An isoleucine on a helix is the landmark of this site on a rhodanese-related sulfurtransferase from Actinomycetes. Alanines sit beside it, with short strands and a proline-rich loop nearby, making a largely nonpolar surface. The binder is a nanobody. All structures and outcomes here come from modelling, with no experimental check.

Target sequence: MTTTTSTTPSTSSTDFDTTATEPSAPTVPLVPPAIAGAAVAGGALLVDVRSAGYREKHGELPQAVVVDKPTAAEVVPTLAATDAPVVVICGSEAGSTPVVEALAAIGYTALVHVAGGYPAWKAAGLPTTPGTEDSTDTRAEGAA

Starting nanobody: EVQLVESGGGLVQAGGSLRLSCVASGIGASVNVMAWYRQPPGNERDWVATIILGVPEYADSVKGRFTVSRDNAKNTLYLQMNSLEPEDTATYYCWDYYYDIWGQGTLVTVSS

Numbering runs sequentially along each chain, without an antibody scheme. The nanobody's CDR2 covers the landmark, target Ile35, and reaches the strands. Its CDR3 lies along target Pro26 to Pro29, and CDR1 touches target Pro29 and Ala110. Every mutation is in the nanobody, and each variant is built from and compared with the best design so far.

L53Y underperforms badly in silico. Nanobody Leu53 sits among target Ala39, Pro85, Ala110 and Val112, between helix and strands. With tyrosine the model cannot place the binder reliably, perhaps because a large ring with a polar tip fits this nonpolar hollow poorly.

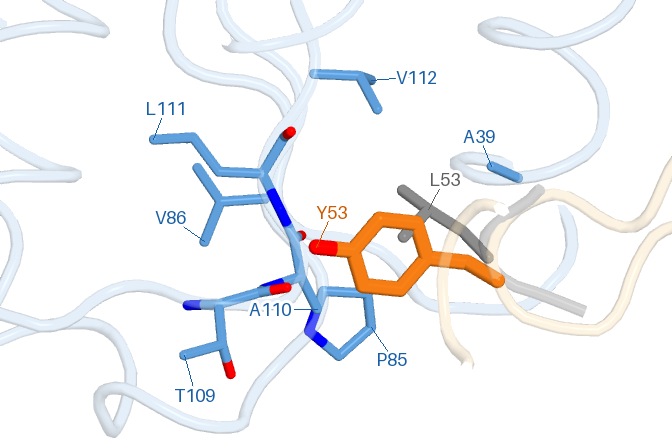
L53Y overlaid on the earlier pose near target Ala39, Pro85 and Val112, with the old side chain gray, the new one orange and target residues blue. Only one of the repeated predictions is pictured each time, with dashes for its possible hydrogen bonds; the text counts only contacts that most of the models share.

Y99D is far inferior by the score. In CDR3, Tyr99 rests on target Pro26, while the aspartate variant has no dependable pose. Aromatic rings pack well against proline, and a short charged group probably cannot substitute.

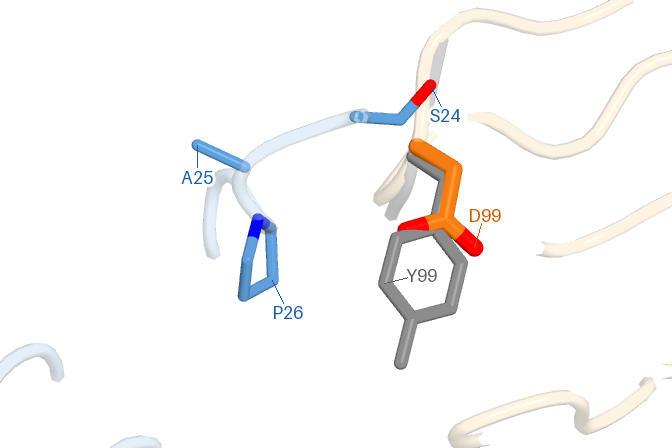
Y99D overlaid on the earlier pose, beside target Ala25 and Pro26.

Together, I52H and Y98R are computed to be very unfavorable. Nanobody Ile52 touches target Val31 and Ile35, and Tyr98 lies against target Pro26 and Pro29, with a backbone hydrogen bond to Thr27. The pose becomes uncertain. Histidine may be too polar for its neighbors, but the pair does not separate the two effects.

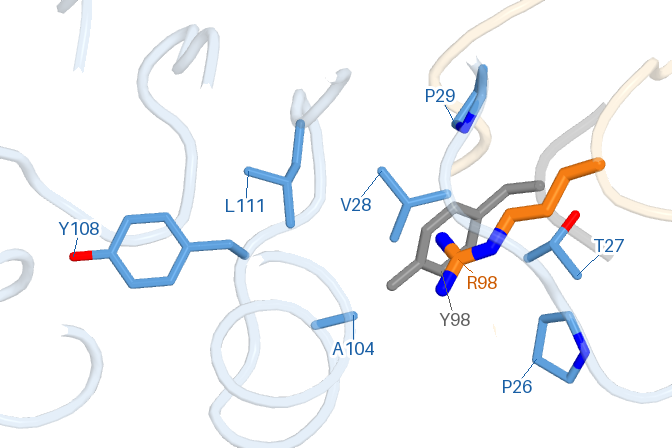
Y98R with target Pro26, Thr27 and Pro29.

Y99W outperforms the starting design in silico. Tryptophan keeps the contact with target Pro26 and adds Ala25 as the pose shifts, its broader ring presumably covering more of the loop. This becomes the best design so far.

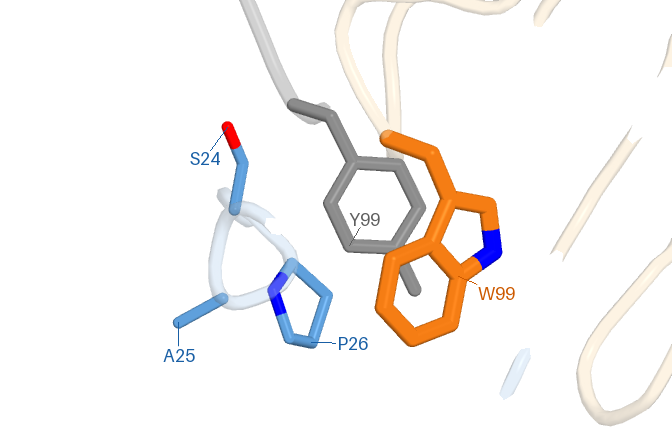
Y99W with target Ser24, Ala25 and Pro26.

S30V is expected to give a much weaker binder. Ser30, in CDR1, only grazes target Thr109, yet valine leaves the complex without a convincing arrangement. So slight a contact does not explain the loss.

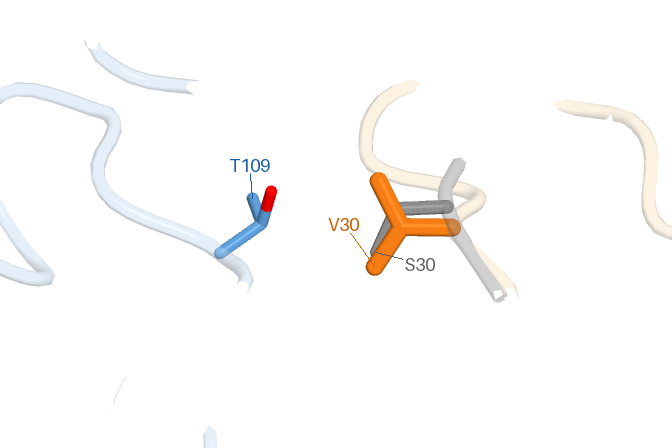
S30V next to target Thr109.

With Y98D, the design is far inferior by the score. In the Trp99 design, nanobody Tyr98 contacts target Pro26, Val28 and Pro29 and hydrogen-bonds to the backbones of Thr27 and Tyr108. Aspartate yields no reliable pose, and is plausibly too short to lay any nonpolar surface along this loop.

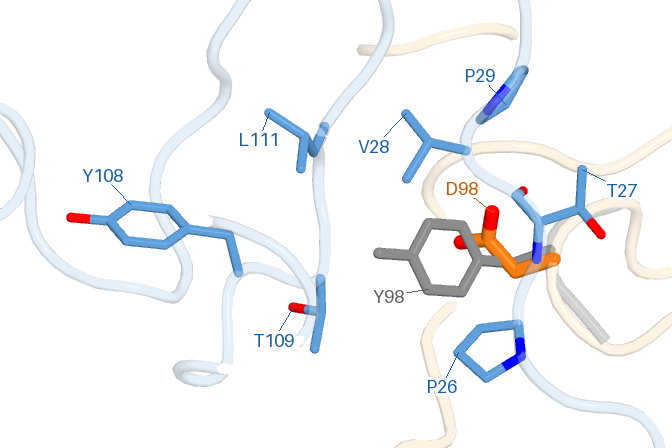
Y98D overlaid on the earlier pose, near target Pro26, Pro29 and Tyr108.

The combination of N32G and Y98F underperforms by a wide margin in silico. Glycine removes the CDR1 side chain that touches target Ala110, and phenylalanine removes the hydroxyl of nanobody Tyr98. The binder's placement is then uncertain, and either change could be responsible.

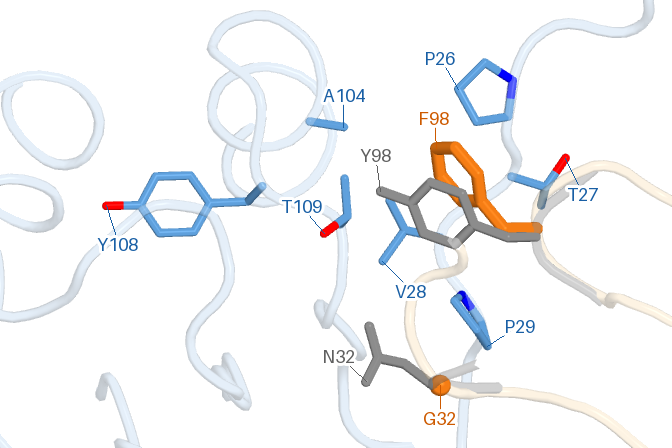
N32G and Y98F overlaid on the earlier pose, with target Pro26, Tyr108 and Thr109.

N32F is computed to be unfavorable. Phenylalanine touches target Ala110 just as asparagine does, though the pose shifts. The contacts give no clear reason, but extra nonpolar bulk appears to bring no benefit here.

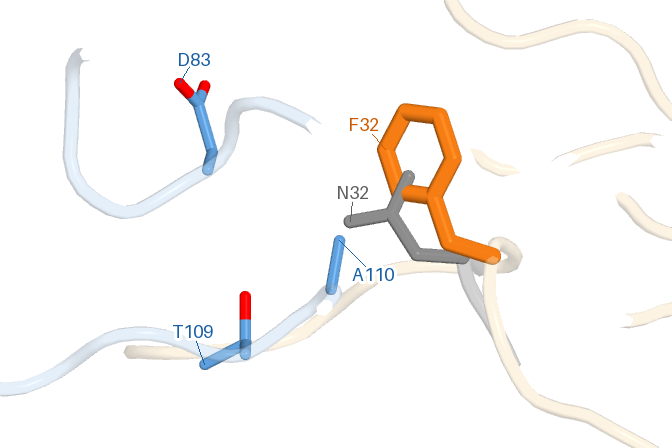
N32F with target Asp83, Thr109 and Ala110.

Y98F with D100E comes out about level by the score and is not kept. Nanobody Phe98 retains target Pro26, Val28 and the backbone bond to Thr27, gains Thr109, and loses Pro29 and the bond to Tyr108. Nanobody Asp100 has no consistent partner, whereas the longer glutamate touches and hydrogen-bonds to target Thr27. Gains and losses may cancel, and the tyrosine hydroxyl seems dispensable in this pairing.

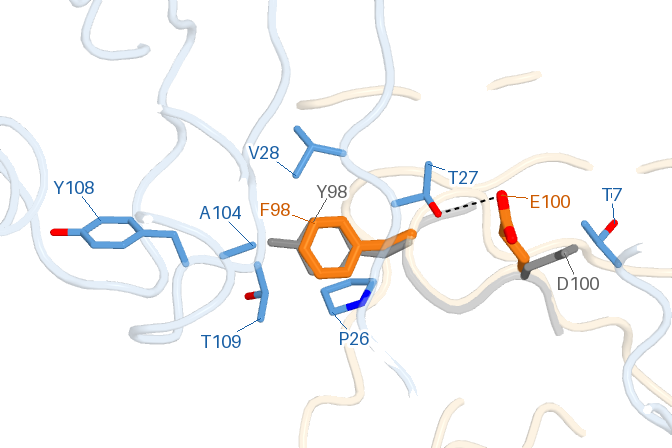
Y98F and D100E with target Pro26, Thr27 and Thr109.

A much weaker binder is expected from E57S. Glu57, in CDR2, leans on target Ile35, while serine makes no lasting contact. Despite its charge, glutamate has a nonpolar stem, and serine is probably too short to replace it.

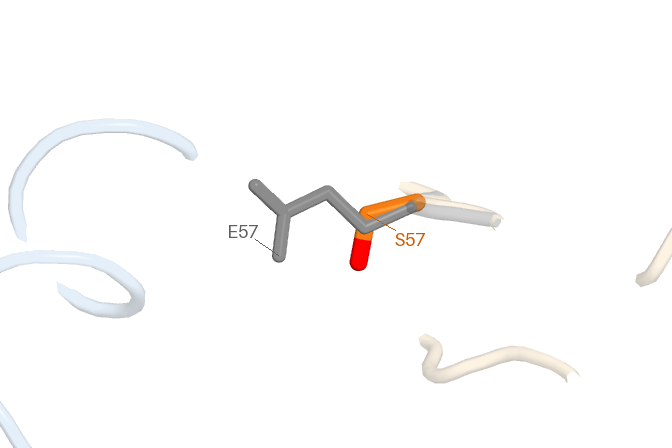
E57S, with the old binder overlaid on the new pose and no target residue near enough to draw.

N32E plus L53F is computed to be strongly unfavorable. The pair puts a charge where nanobody Asn32 meets target Ala110, and a ring where Leu53 meets the helix and strands. No trustworthy pose results. Both could be mismatches, and their shares are unknown.

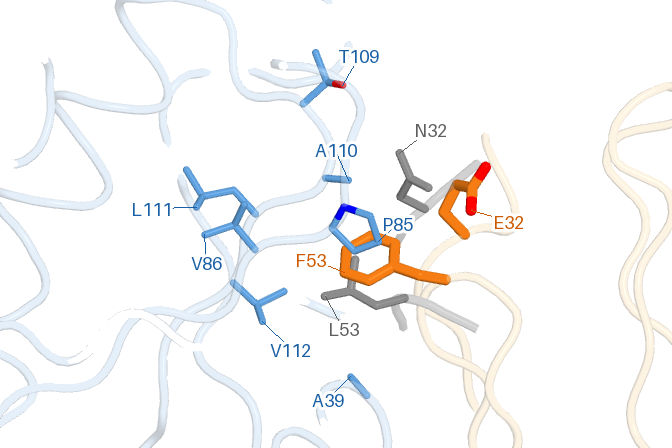
N32E and L53F with target Ala39, Pro85, Ala110 and Val112.

L53V underperforms heavily in silico. Valine is nonpolar like leucine, yet the model no longer settles on a pose. It may fail to span the gap from target Ala39 to Pro85 and Val112, which suggests that shape matters as well as hydrophobicity.

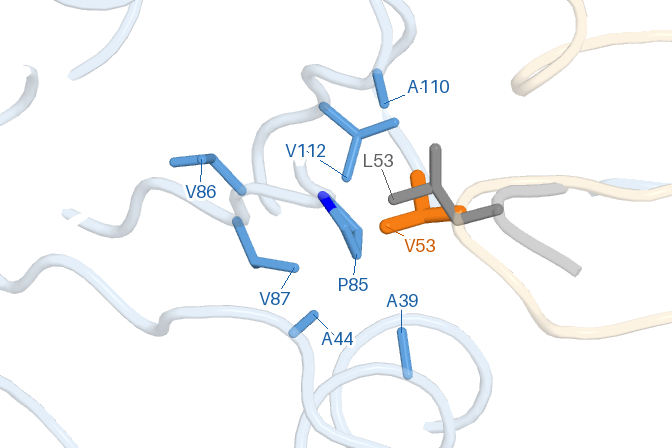
L53V among target Ala39, Pro85 and Val112.

By the score, Y98V is greatly inferior. The contacts of nanobody Tyr98 along target Pro26 to Pro29 give way to an uncertain placement. Valine, like aspartate, is short, so reach may be what this position needs.

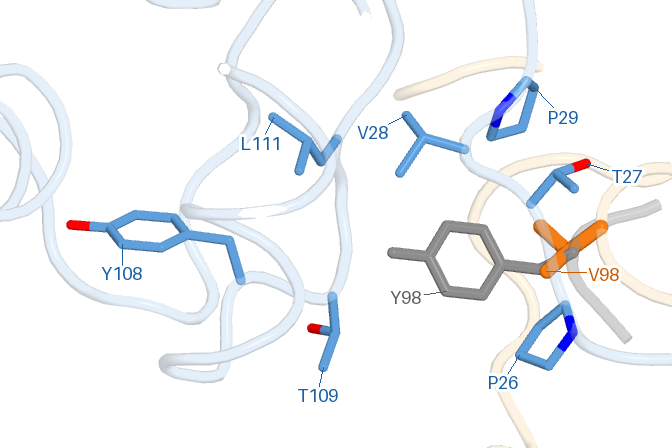
Y98V with target Pro26, Val28 and Pro29.

Pairing L53I with Y98D is expected to weaken binding greatly. Isoleucine moves the branch point of the side chain facing target Pro85 and Val112, aspartate shortens the one facing Pro26, and no reliable pose emerges. Y98D has this effect alone, so little can be concluded about isoleucine.

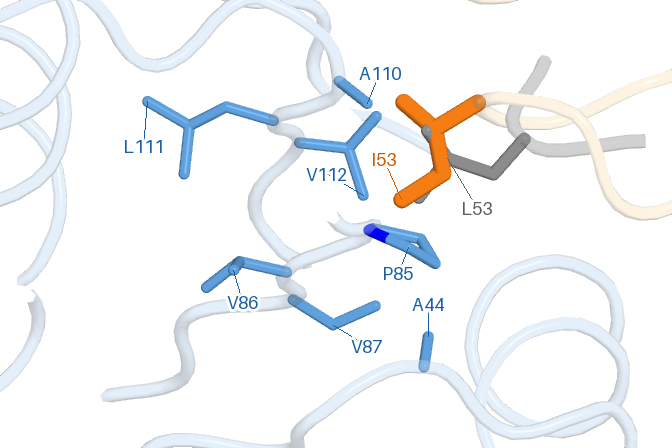
L53I with target Pro85, Ala110 and Val112.

Y97I with D100E is far superior by the score. In CDR3, isoleucine takes over the tyrosine's contact with target Pro29, and glutamate again touches and hydrogen-bonds to Thr27. The pose shifts, and nanobody Ser30 gains a hydrogen bond to the backbone of target Thr109. A compact side chain may let the loop seat better while glutamate secures it, but neither mutation is tested alone. Both carry forward, with Trp99, in the best design so far.

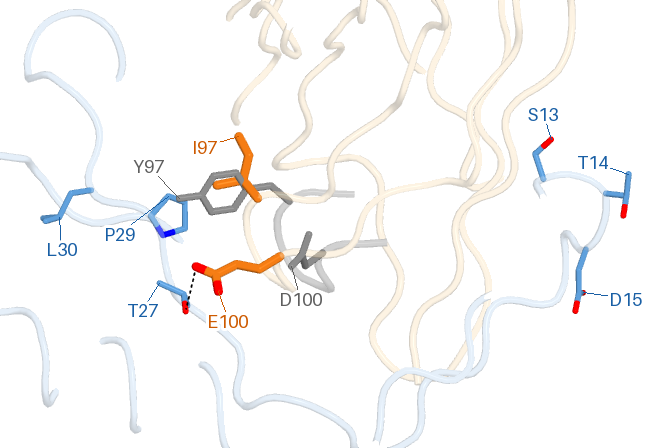
Y97I and D100E with target Thr27, Pro29 and Leu30.

V55Y is computed to be highly unfavorable. Val55, in CDR2, sits against Ile35, Ala38 and Ala39 of the target helix. Tyrosine leaves the pose in doubt, probably because a large ring cannot nestle against that surface.

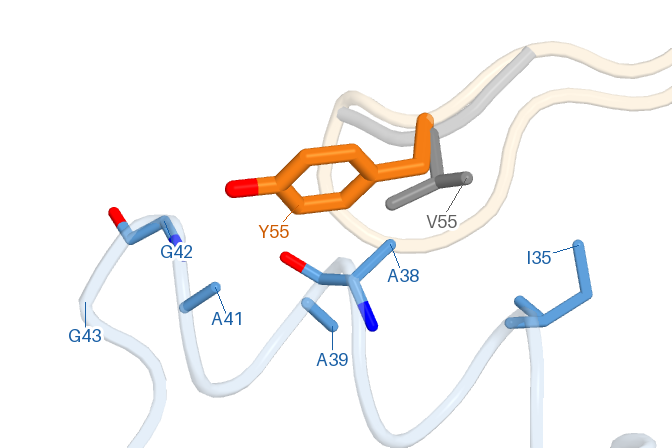
V55Y overlaid on the earlier pose, beside target Ile35, Ala38 and Ala39.

N32L makes for a much weaker expected binder. Nanobody Asn32 touches target Ala110, and leucine, though similar in size, gives no dependable placement. Asparagine's polar amide may help shape CDR1, but the contacts do not show this.

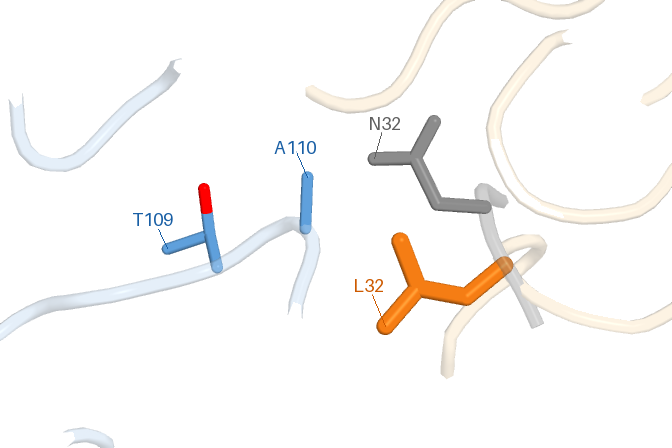
N32L with target Thr109 and Ala110.

Y98R, this time alone, outperforms the best design so far in silico. Arginine keeps target Pro26, Thr109 and the backbone bond to Thr27, but gives up Val28, Pro29 and the bond to Tyr108. The pose shifts, and nanobody Ser30 loses its bond to Thr109. Arginine's long stem may supply the reach that aspartate and valine lack, though the contacts do not explain a gain. The mutation is kept. Its earlier showing could reflect either I52H or the different CDR3 around it.

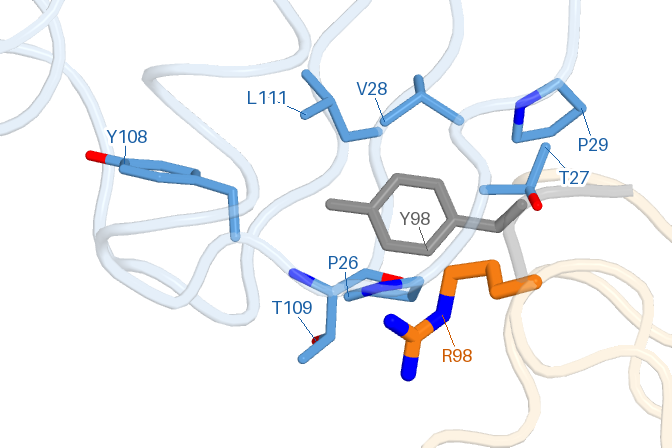
Y98R with target Pro26, Thr27 and Thr109.

The best design overall carries Y97I, Y98R, Y99W and D100E, all in CDR3. It far outperforms the start in silico and has a confidently modelled interface, in which nanobody Trp99 also reaches target Pro23.

Final nanobody: EVQLVESGGGLVQAGGSLRLSCVASGIGASVNVMAWYRQPPGNERDWVATIILGVPEYADSVKGRFTVSRDNAKNTLYLQMNSLEPEDTATYYCWDIRWEIWGQGTLVTVSS

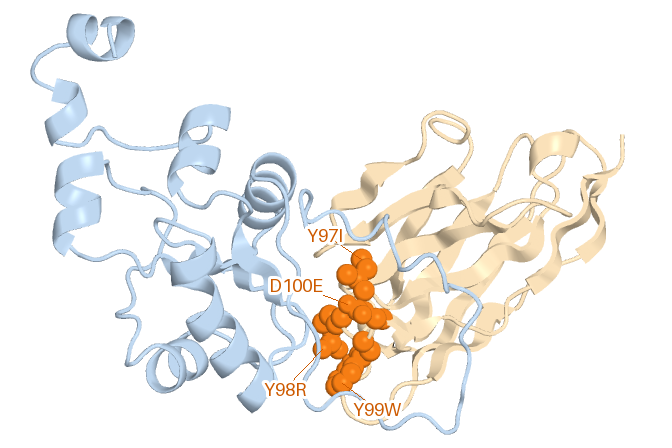
The whole final complex, with the target pale blue, the nanobody pale orange and the changed side chains as orange spheres.

Against the target's helix and strands, the predictions favor the original CDR2: leucine at 53 between target Ala39, Pro85, Ala110 and Val112, and Ile52, Val55 and the long Glu57 around target Ile35. They disfavor tyrosine at 53 or 55, and shorter replacements at 53 or 57. In CDR1, they favor keeping Ser30 and Asn32 over larger or more hydrophobic alternatives.

Along the target's proline-rich loop, they favor a broad aromatic at nanobody position 99 over target Ala25 and Pro26, and a long side chain at 98, with its backbone bonded to target Thr27. Isoleucine at 97 on target Pro29 and glutamate at 100 bonding to Thr27 are favored as a pair. Aspartate at 98 or 99 and valine at 98 are predicted to be poor choices.